Interviewer: The target is UPF0225 protein THMIRHAS_13470, from Piscirickettsiaceae: MNEINLCPCNSGKLYVDCCQPLHLNAQNALTAEQLMRSRYCAFVLHDADYLLRTWHPRTRPQTIEFEKNIVWTGLNINGRKQGRKKDQQGWVTFVAHYRVVDLEEPPQTGHLHETSFFSRDSAGHWYYEDGQIK

The starting nanobody, numbered sequentially, is: QVQLQESGGGLVQPGGSLRLSCAASGSVSSIYNIGWYRQAPGKQREQVATIFHHGLLSYADSVKGRFTISRDNAKNTVYLQMNSLKPEDTAVYYCNAPVAIDTDGKEDSWGQGTQVTVSS

Computed backbone of the complex, before any changes:
């Protein structure tokens, strides 16, 4: 109900008007931040195909699986460096919140504070390359 | 700096199991990711399994279903459980904490390596 309506990326927009068009391949990300938000939503939704096709080939693993029991619960963008529509590379600093759910233990909460690096290919598509933990 | 120490290697018969450990120490307990790699004599080092900070896992096709990577954050240790071992798994196994592409930290952290020998 409510979760499906609002985009998990915390942009304040509905999912259908925010990250869903990128997930459906109807639009390409115009900025590094937009790509980052859409990839965060792909973690929330366990969309491995989207994560792989937006991962730069230089750093892309051949396959990915999601670690069990991690539930992403929020995203805050804290900063950007470059990554605009005319840039060829960019950095996005964010905090992503999560919960680790264990049937035999109380849920643990945590967060990931990261600066992610993004670059464009020759066709102008944005890709995730890697990140630094803060 | 982060130092990595592998352990758990040894000699095992085909079909056997071993568990490798990669203990991290030094300045960073929030390692970005840790991967297991292996190198057989005369061959290039190859990726075996990686555990990423954002909860993704990746396995080489040759080990899927037989090897499992996991972590214990309280001990700053990453494990590689190796089951159904085959002679072609014989190699020195290394753990590695790679450096992000855009950082000034230019060198990956590698362990010393631990020998795994699978012999009939």
């Amino acid at each position: 109900m409510n979760e499906i309506n609002l985009c998990p990326c915390n942009s304040g927009k509905l999912y259908v008007d925010c990250c869903q068009p990128l997930h459906l391949n109807a639009q390409n990300a115009l900025t590094a931040e937009q790509l980052m938000r859409s990839r965060y939503c792909a973690f929330v939704l366990h969309d491995a195909d989207y994560l792989l096709r937006t991962w730069h080939p230089r750093t892309r693993p051949q396959t990915i699986e999601f670690e069990k029991n991690i539930v992403w619960t929020g995203l805050n963008i804290n900063g950007r460096k470059q990554g605009r529509k005319k840039d060829q590379q960019g950095w996005v600093t964010f905090v992503a919140h999560y919960r680790v759910v264990d049937l035999e233990e109380p849920p643990q909460t945590g967060h990931l504070h990261e600066t992610s690096f993004f670059s464009r290919d020759s066709a102008g598509h944005w890709y995730y390359e890697d990140g630094q933990i803060k | 700096q982060v130092q990595l120490q592998e352990s758990g290697g040894g000699l095992v018969q085909p079909g056997g199991s071993l568990r490798l450990s990669c203990a991290a120490s030094g300045s960073v307990s929030s390692i970005y990711n840790i991967g297991w790699y292996r190198q057989a004599p005369g061959k290039q080092r190859e990726q075996v399994a990686t555990i990423f900070h954002h909860g993704l896992l990746s396995y080489a096709d040759s080990v899927k279903g037989r090897f499992t990577i996991s972590r214990d954050n309280a001990k700053n240790t990453v494990y590689l459980q190796m089951n159904s071992l085959k002679p072609e798994d014989t190699a020195v196994y290394y753990c590695n904490a790679p450096v992000a592409i855009d950082t000034d930290g230019k060198e990956d952290s590698w362990g010393q390596g631990t020998q795994v020998t699978v012999s009939s």

Designer: All structures and binding effects here come from a computer model, not from measurement.

Interviewer: What does A100V do to the nanobody?

Designer: The mutant is predicted to bind about as well as the starting design, which remains the parent. Ala100 in CDR3 grazes the target's Asp130 and Gly131, and valine only brushes Asp130.

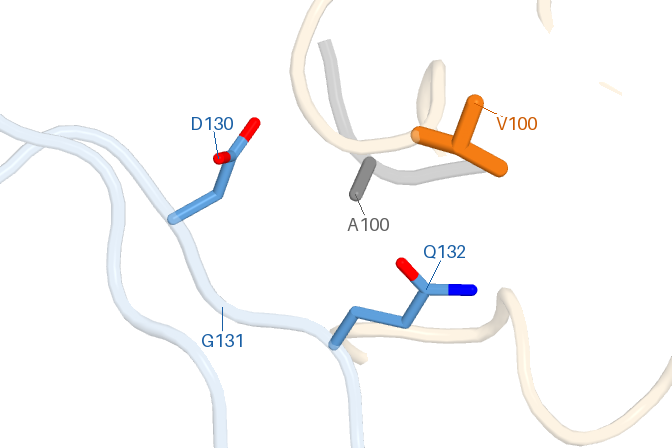
A100V beside target Asp130, Gly131 and Gln132, with the old side chain gray, the new one orange and target residues blue. Dashes in these pictures mark polar contacts in a single prediction; the text goes by what most predictions agree on, which may be fewer bonds.

Interviewer: And H54N, L57V and Y59G together?

Designer: That mutant is predicted to bind far worse. In the parent's CDR2, His54 touches target Phe43, Leu57 makes a backbone hydrogen bond with target Glu65, and Tyr59 rests against that glutamate. The model cannot place the mutant reliably, so no swap can be singled out.

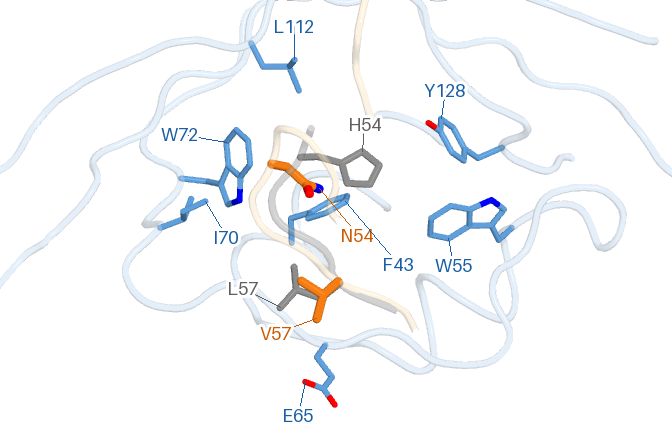
H54N and L57V laid onto the parent's pose, near target Phe43, Trp55 and Glu65.

Interviewer: What about Y32H, L56Y and L57V?

Designer: Binding is much less likely, by the model. The parent's Tyr32, in CDR1, lies against target Asp130 and Gly131, while Leu56 nestles among target Phe43, Leu51, Trp55, Ile64 and Phe66. That greasy pocket may suit tyrosine poorly, but the mutant's placement is uncertain.

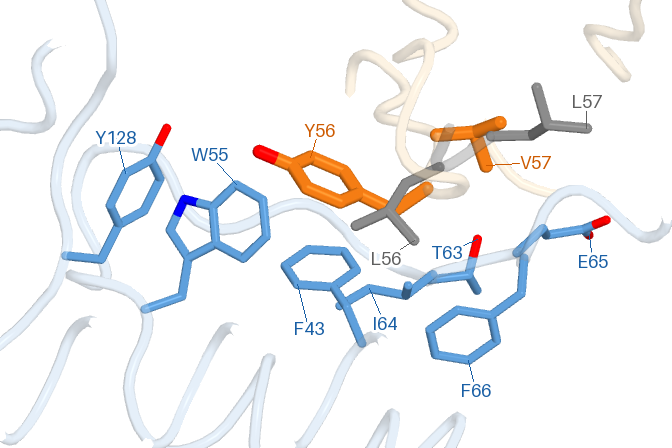
L56Y and L57V near target Phe43, Trp55, Ile64, Glu65 and Phe66.

Interviewer: Suppose those positions take Y32D, L56R and L57P.

Designer: The mutant is far inferior by the score, with no dependable pose. Plausibly, arginine brings charge into the pocket, aspartate repels target Asp130, or proline, lacking an amide hydrogen, disrupts backbone pairing with target Glu65.

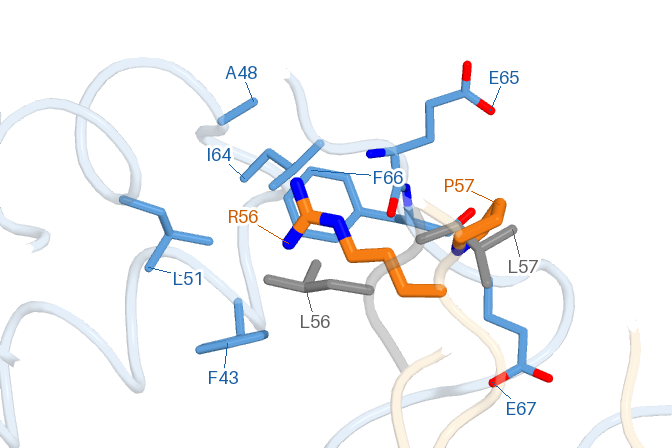
L56R and L57P laid onto the parent's pose, near target Phe43, Leu51, Ile64 and Glu65.

Interviewer: How do Y32F, G55V and A100F fare?

Designer: They are predicted to weaken binding. Phe32 leaves target Asp130 for Glu114 and Ile133, while Phe100 leans on target Asp130 and Gly131. Val55 keeps glycine's backbone bond to target Glu67 and adds contact with Phe43, Ile70 and Trp72. However, the binder's His53 leaves target Leu112 and Ile133, and its His54 leaves Phe43. That rearrangement may outweigh the gains.

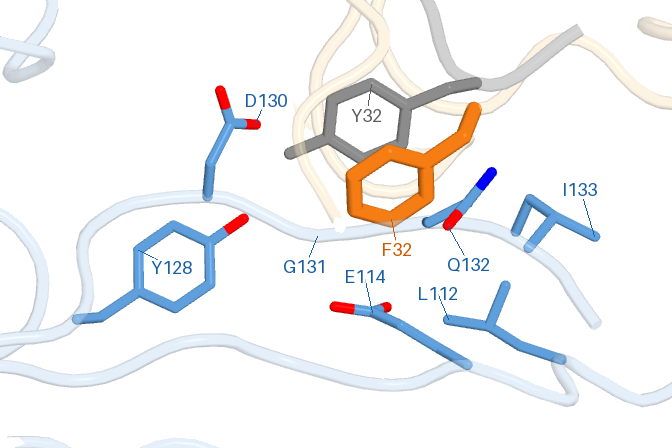
Y32F near target Glu114, Asp130, Gly131 and Ile133.

Interviewer: Take Y32K, Y59H and D102E.

Designer: Predicted binding is essentially unchanged, so the parent stays. Lys32 forms a salt bridge with target Asp130, and His59 hydrogen-bonds to target Glu65, but Glu102 loses the bond aspartate makes to target Trp91. These effects may cancel.

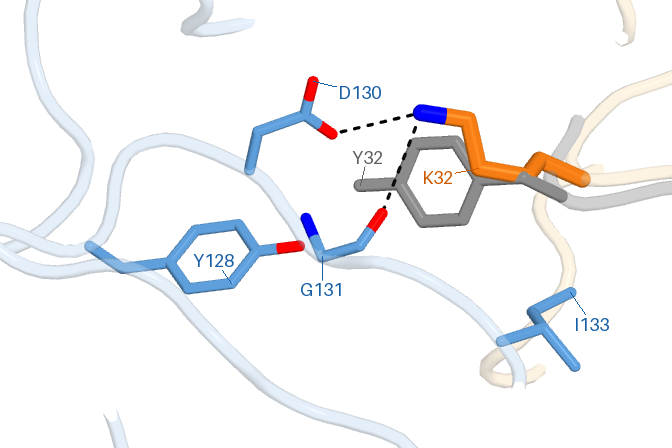
Y32K near target Asp130, Gly131 and Ile133.

Interviewer: What happens with L57Y, S58I and T103S?

Designer: The model makes this mutant much less likely to bind and finds no convincing pose. The parent's Ser58 hydrogen-bonds to the backbone of target Thr63, which isoleucine's side chain cannot do, while its Thr103 has no lasting contact. The blame cannot be divided.

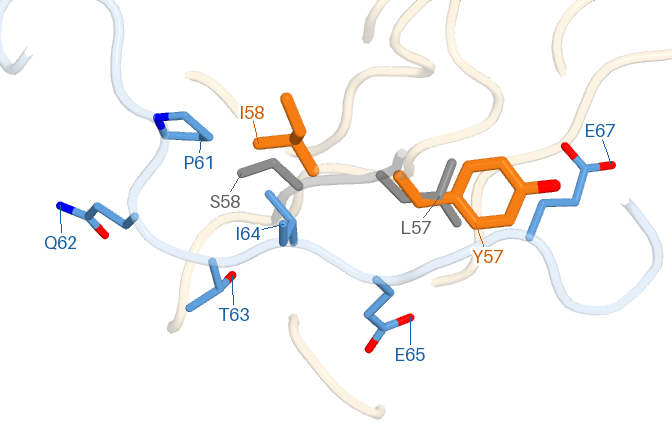
L57Y and S58I along target Pro61 to Glu65 and Glu67.

Interviewer: And L57P, S58N and D102N?

Designer: They are predicted to destabilize the complex greatly. The swapped residues all hydrogen-bond in the parent, to target Glu65, Thr63 and Trp91 respectively. Without a trustworthy mutant structure, I cannot say which bonds survive.

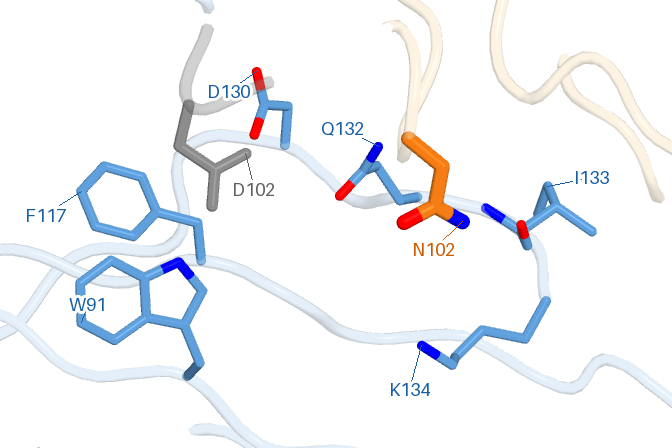
D102N laid onto the parent's pose, near target Trp91, Asp130 and Gln132.

Interviewer: What does L57E do alone?

Designer: It is predicted to bind far more weakly, with no settled pose. Leu57 bonds through its backbone, yet its side chain evidently matters. Repulsion from target Glu65 and Glu67 is plausible, though uncharged replacements also appear in poor mutants, so leucine's shape may count too.

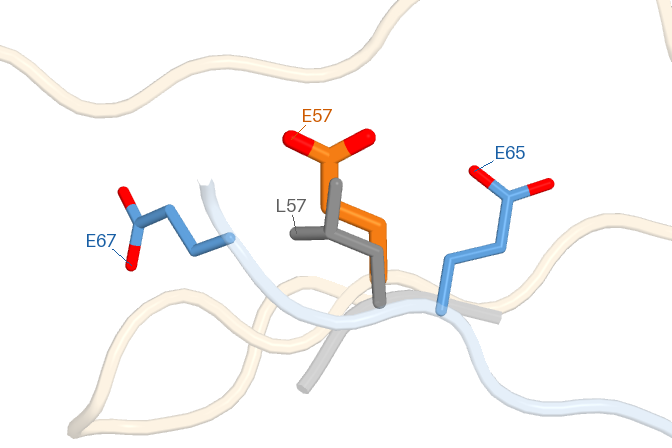
L57E laid onto the parent's pose, beside target Glu65 and Glu67.

Interviewer: And G55F alone?

Designer: This mutant is predicted to bind more tightly and becomes the parent. Phe55 keeps the backbone bond to target Glu67 and lays its ring against that residue and the target's Ile70, Trp72 and Tyr98. A broad aromatic side chain probably covers a hydrophobic patch that glycine leaves bare.

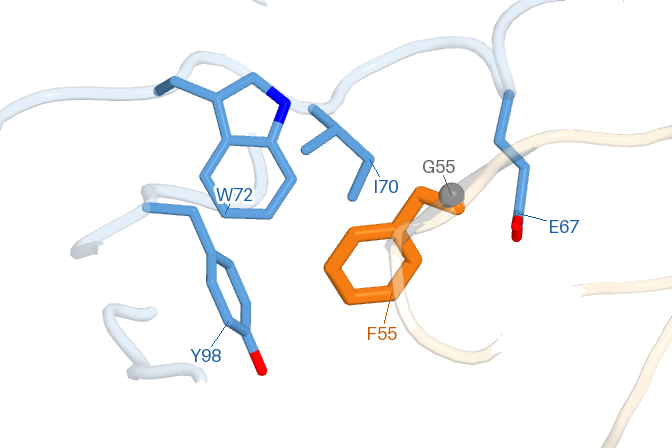
G55F among target Glu67, Ile70, Trp72 and Tyr98.

Interviewer: On that parent, what about L56F, L57Y and Y59H?

Designer: The mutant is inferior by the score. Tyr57 keeps the backbone bond to target Glu65, and His59 hydrogen-bonds to that residue too. But Phe56 lacks leucine's contact with target Phe66, and the binder's His53 loses target Leu112 and Glu114. The larger residues may seat the loop less well.

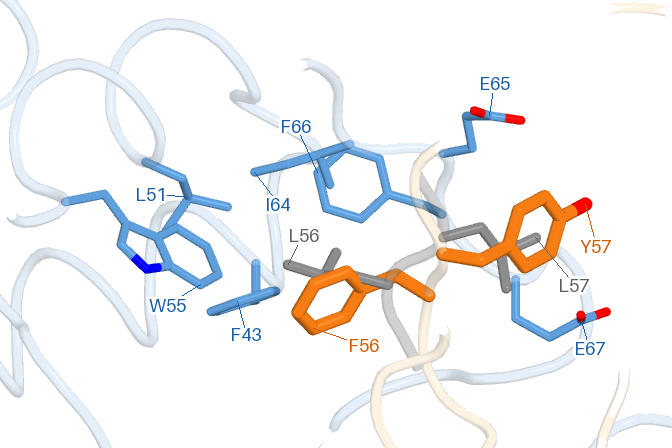
L56F and L57Y near target Phe43, Trp55, Ile64, Glu65 and Phe66.

Interviewer: How about S29A, F52L and F55G?

Designer: Much weaker binding is predicted. Ala29 loses serine's faint touch on target Ile133, and Leu52 meets target Trp55 and Pro61 as phenylalanine does. Gly55 gives up the hydrophobic patch, which likely explains part of the drop.

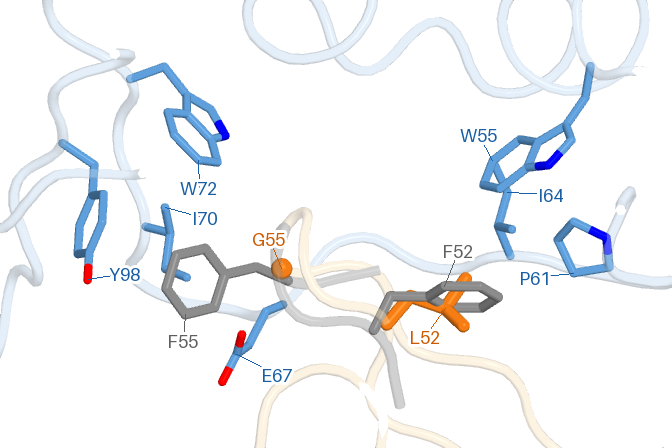
F55G and F52L near target Trp55, Pro61, Ile70, Trp72 and Tyr98.

Interviewer: And S29L, F55P and Y59R?

Designer: This mutant is predicted to bind far worse. Leu29 still only skims target Ile133, and Pro55 no longer reaches target Tyr98. Arg59 trades a backbone bond to target Thr63 for a salt bridge with Glu65, while the binder's framework Arg71 loses its bridge to target Glu67.

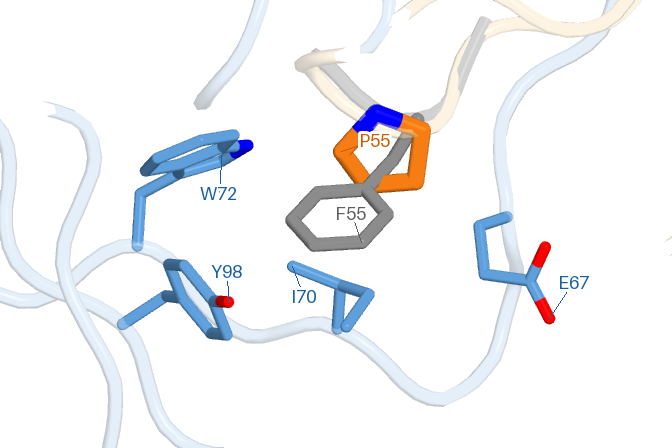
F55P beside target Glu67, Ile70, Trp72 and Tyr98.

Interviewer: What comes of Y32W, P98Y and T103E?

Designer: They are predicted to stabilize the complex greatly, and this mutant becomes the parent. Where Tyr32 touches only target Asp130, Trp32 also reaches Trp55, Thr59, Tyr128 and Gly131, and hydrogen-bonds to Tyr128. In CDR3, two previously idle positions engage: the binder's Tyr98 hydrogen-bonds to target Arg58 and Asp130, and Glu103 forms a salt bridge with target Lys81. The interface broadens, though no swap can take sole credit.

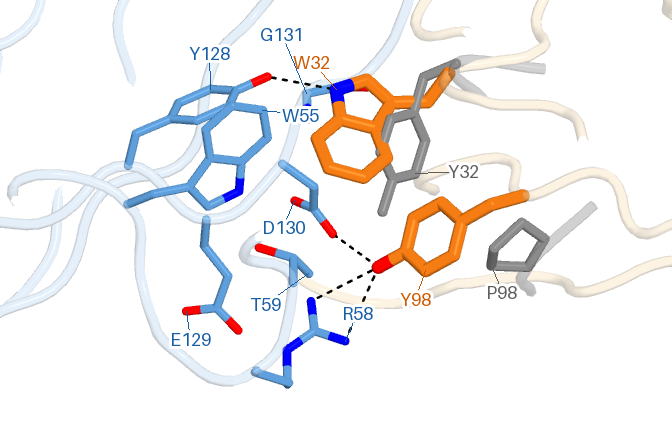
Y32W and P98Y near target Trp55, Arg58, Thr59, Tyr128 and Asp130.

Interviewer: What does H54N do by itself?

Designer: It is about level by the score, and the parent stays. His54 now hydrogen-bonds to target Glu114 and Tyr128. Asparagine drops those bonds, keeps contact with target Phe43 and adds Trp72, so the bonds appear dispensable here.

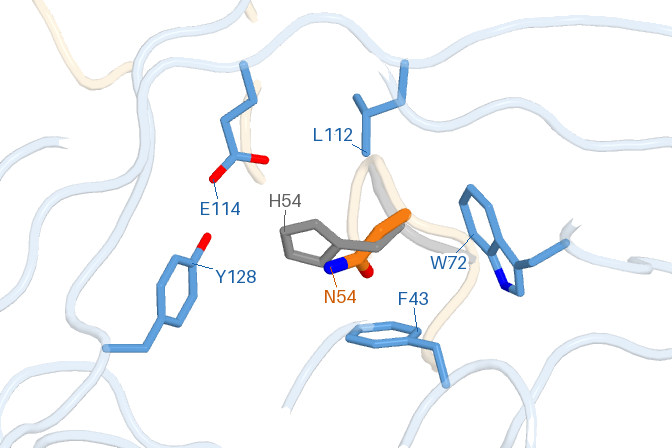
H54N near target Phe43, Trp72, Glu114 and Tyr128.

Interviewer: And I31V, F55L and D102E?

Designer: The mutant is far less likely to bind, by the model. Val31 and Glu102 lose light touches on target Ile133 and Gln132 respectively. Leu55 still reaches the hydrophobic patch but loses the backbone bond to target Glu67, and the binder's Gln47 and Ser58 let go of target Gln62. Leucine may brace the loop less well than a flat ring, though it isn't tested alone.

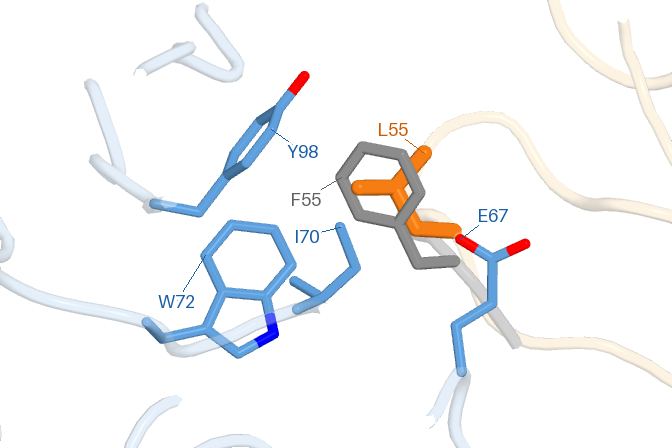
F55L near target Glu67, Ile70, Trp72 and Tyr98.

Interviewer: What about S58V, Y98D and D102N?

Designer: That mutant is predicted to bind worse. Val58 touches target Pro61 but loses serine's bonds to the backbone of Gln62 and Thr63. Asp98 loses tyrosine's bonds to target Arg58 and Asp130, while Asn102 still just grazes target Gln132. The binder's Trp32 also slides off target Trp55 and Thr59. The lost hydrogen bonds are a plausible cause.

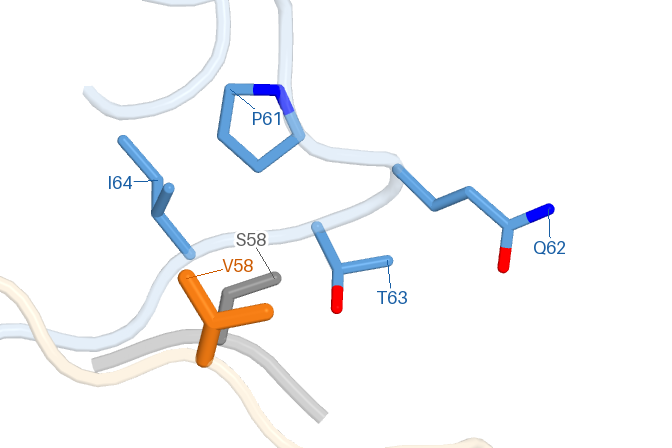
S58V beside target Pro61, Gln62, Thr63 and Ile64.

Interviewer: Which design comes out best overall?

Designer: The one carrying Y32W, G55F, P98Y and T103E, predicted to bind far better than the start: QVQLQESGGGLVQPGGSLRLSCAASGSVSSIWNIGWYRQAPGKQREQVATIFHHFLLSYADSVKGRFTISRDNAKNTVYLQMNSLKPEDTAVYYCNAYVAIDEDGKEDSWGQGTQVTVSS

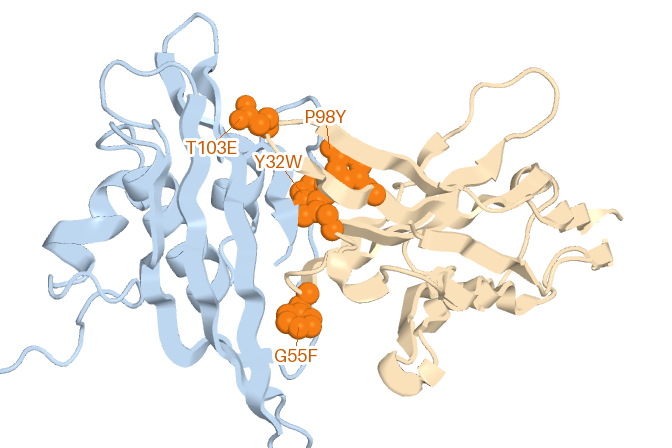
The final complex, with the target pale blue, the binder pale orange and the changed side chains as orange spheres.

Interviewer: So what does this target want from a binder?

Designer: The predictions favor a CDR2 that pairs its backbone with target Glu65 and Glu67, with binder Arg71 bridging to Glu67. The clearest single gain is phenylalanine at binder position 55, over target Ile70, Trp72 and Tyr98. They also favor keeping Leu56 in the hydrophobic pocket, Leu57 beside it, and Ser58 bonded to the target backbone.

Beyond CDR2, they favor, as a set, a large aromatic Trp32 against target Trp55 and Tyr128, a hydrogen-bonding Tyr98 by target Arg58 and Asp130, and an acidic Glu103 facing target Lys81. Binder position 54 tolerates asparagine, and 100 tolerates valine.

They argue most directly against glutamate at binder position 57. On the weaker evidence of combined swaps, they also disfavor smaller side chains at 55, bulk or charge at 56, proline at 57, and losing the hydroxyl at 58.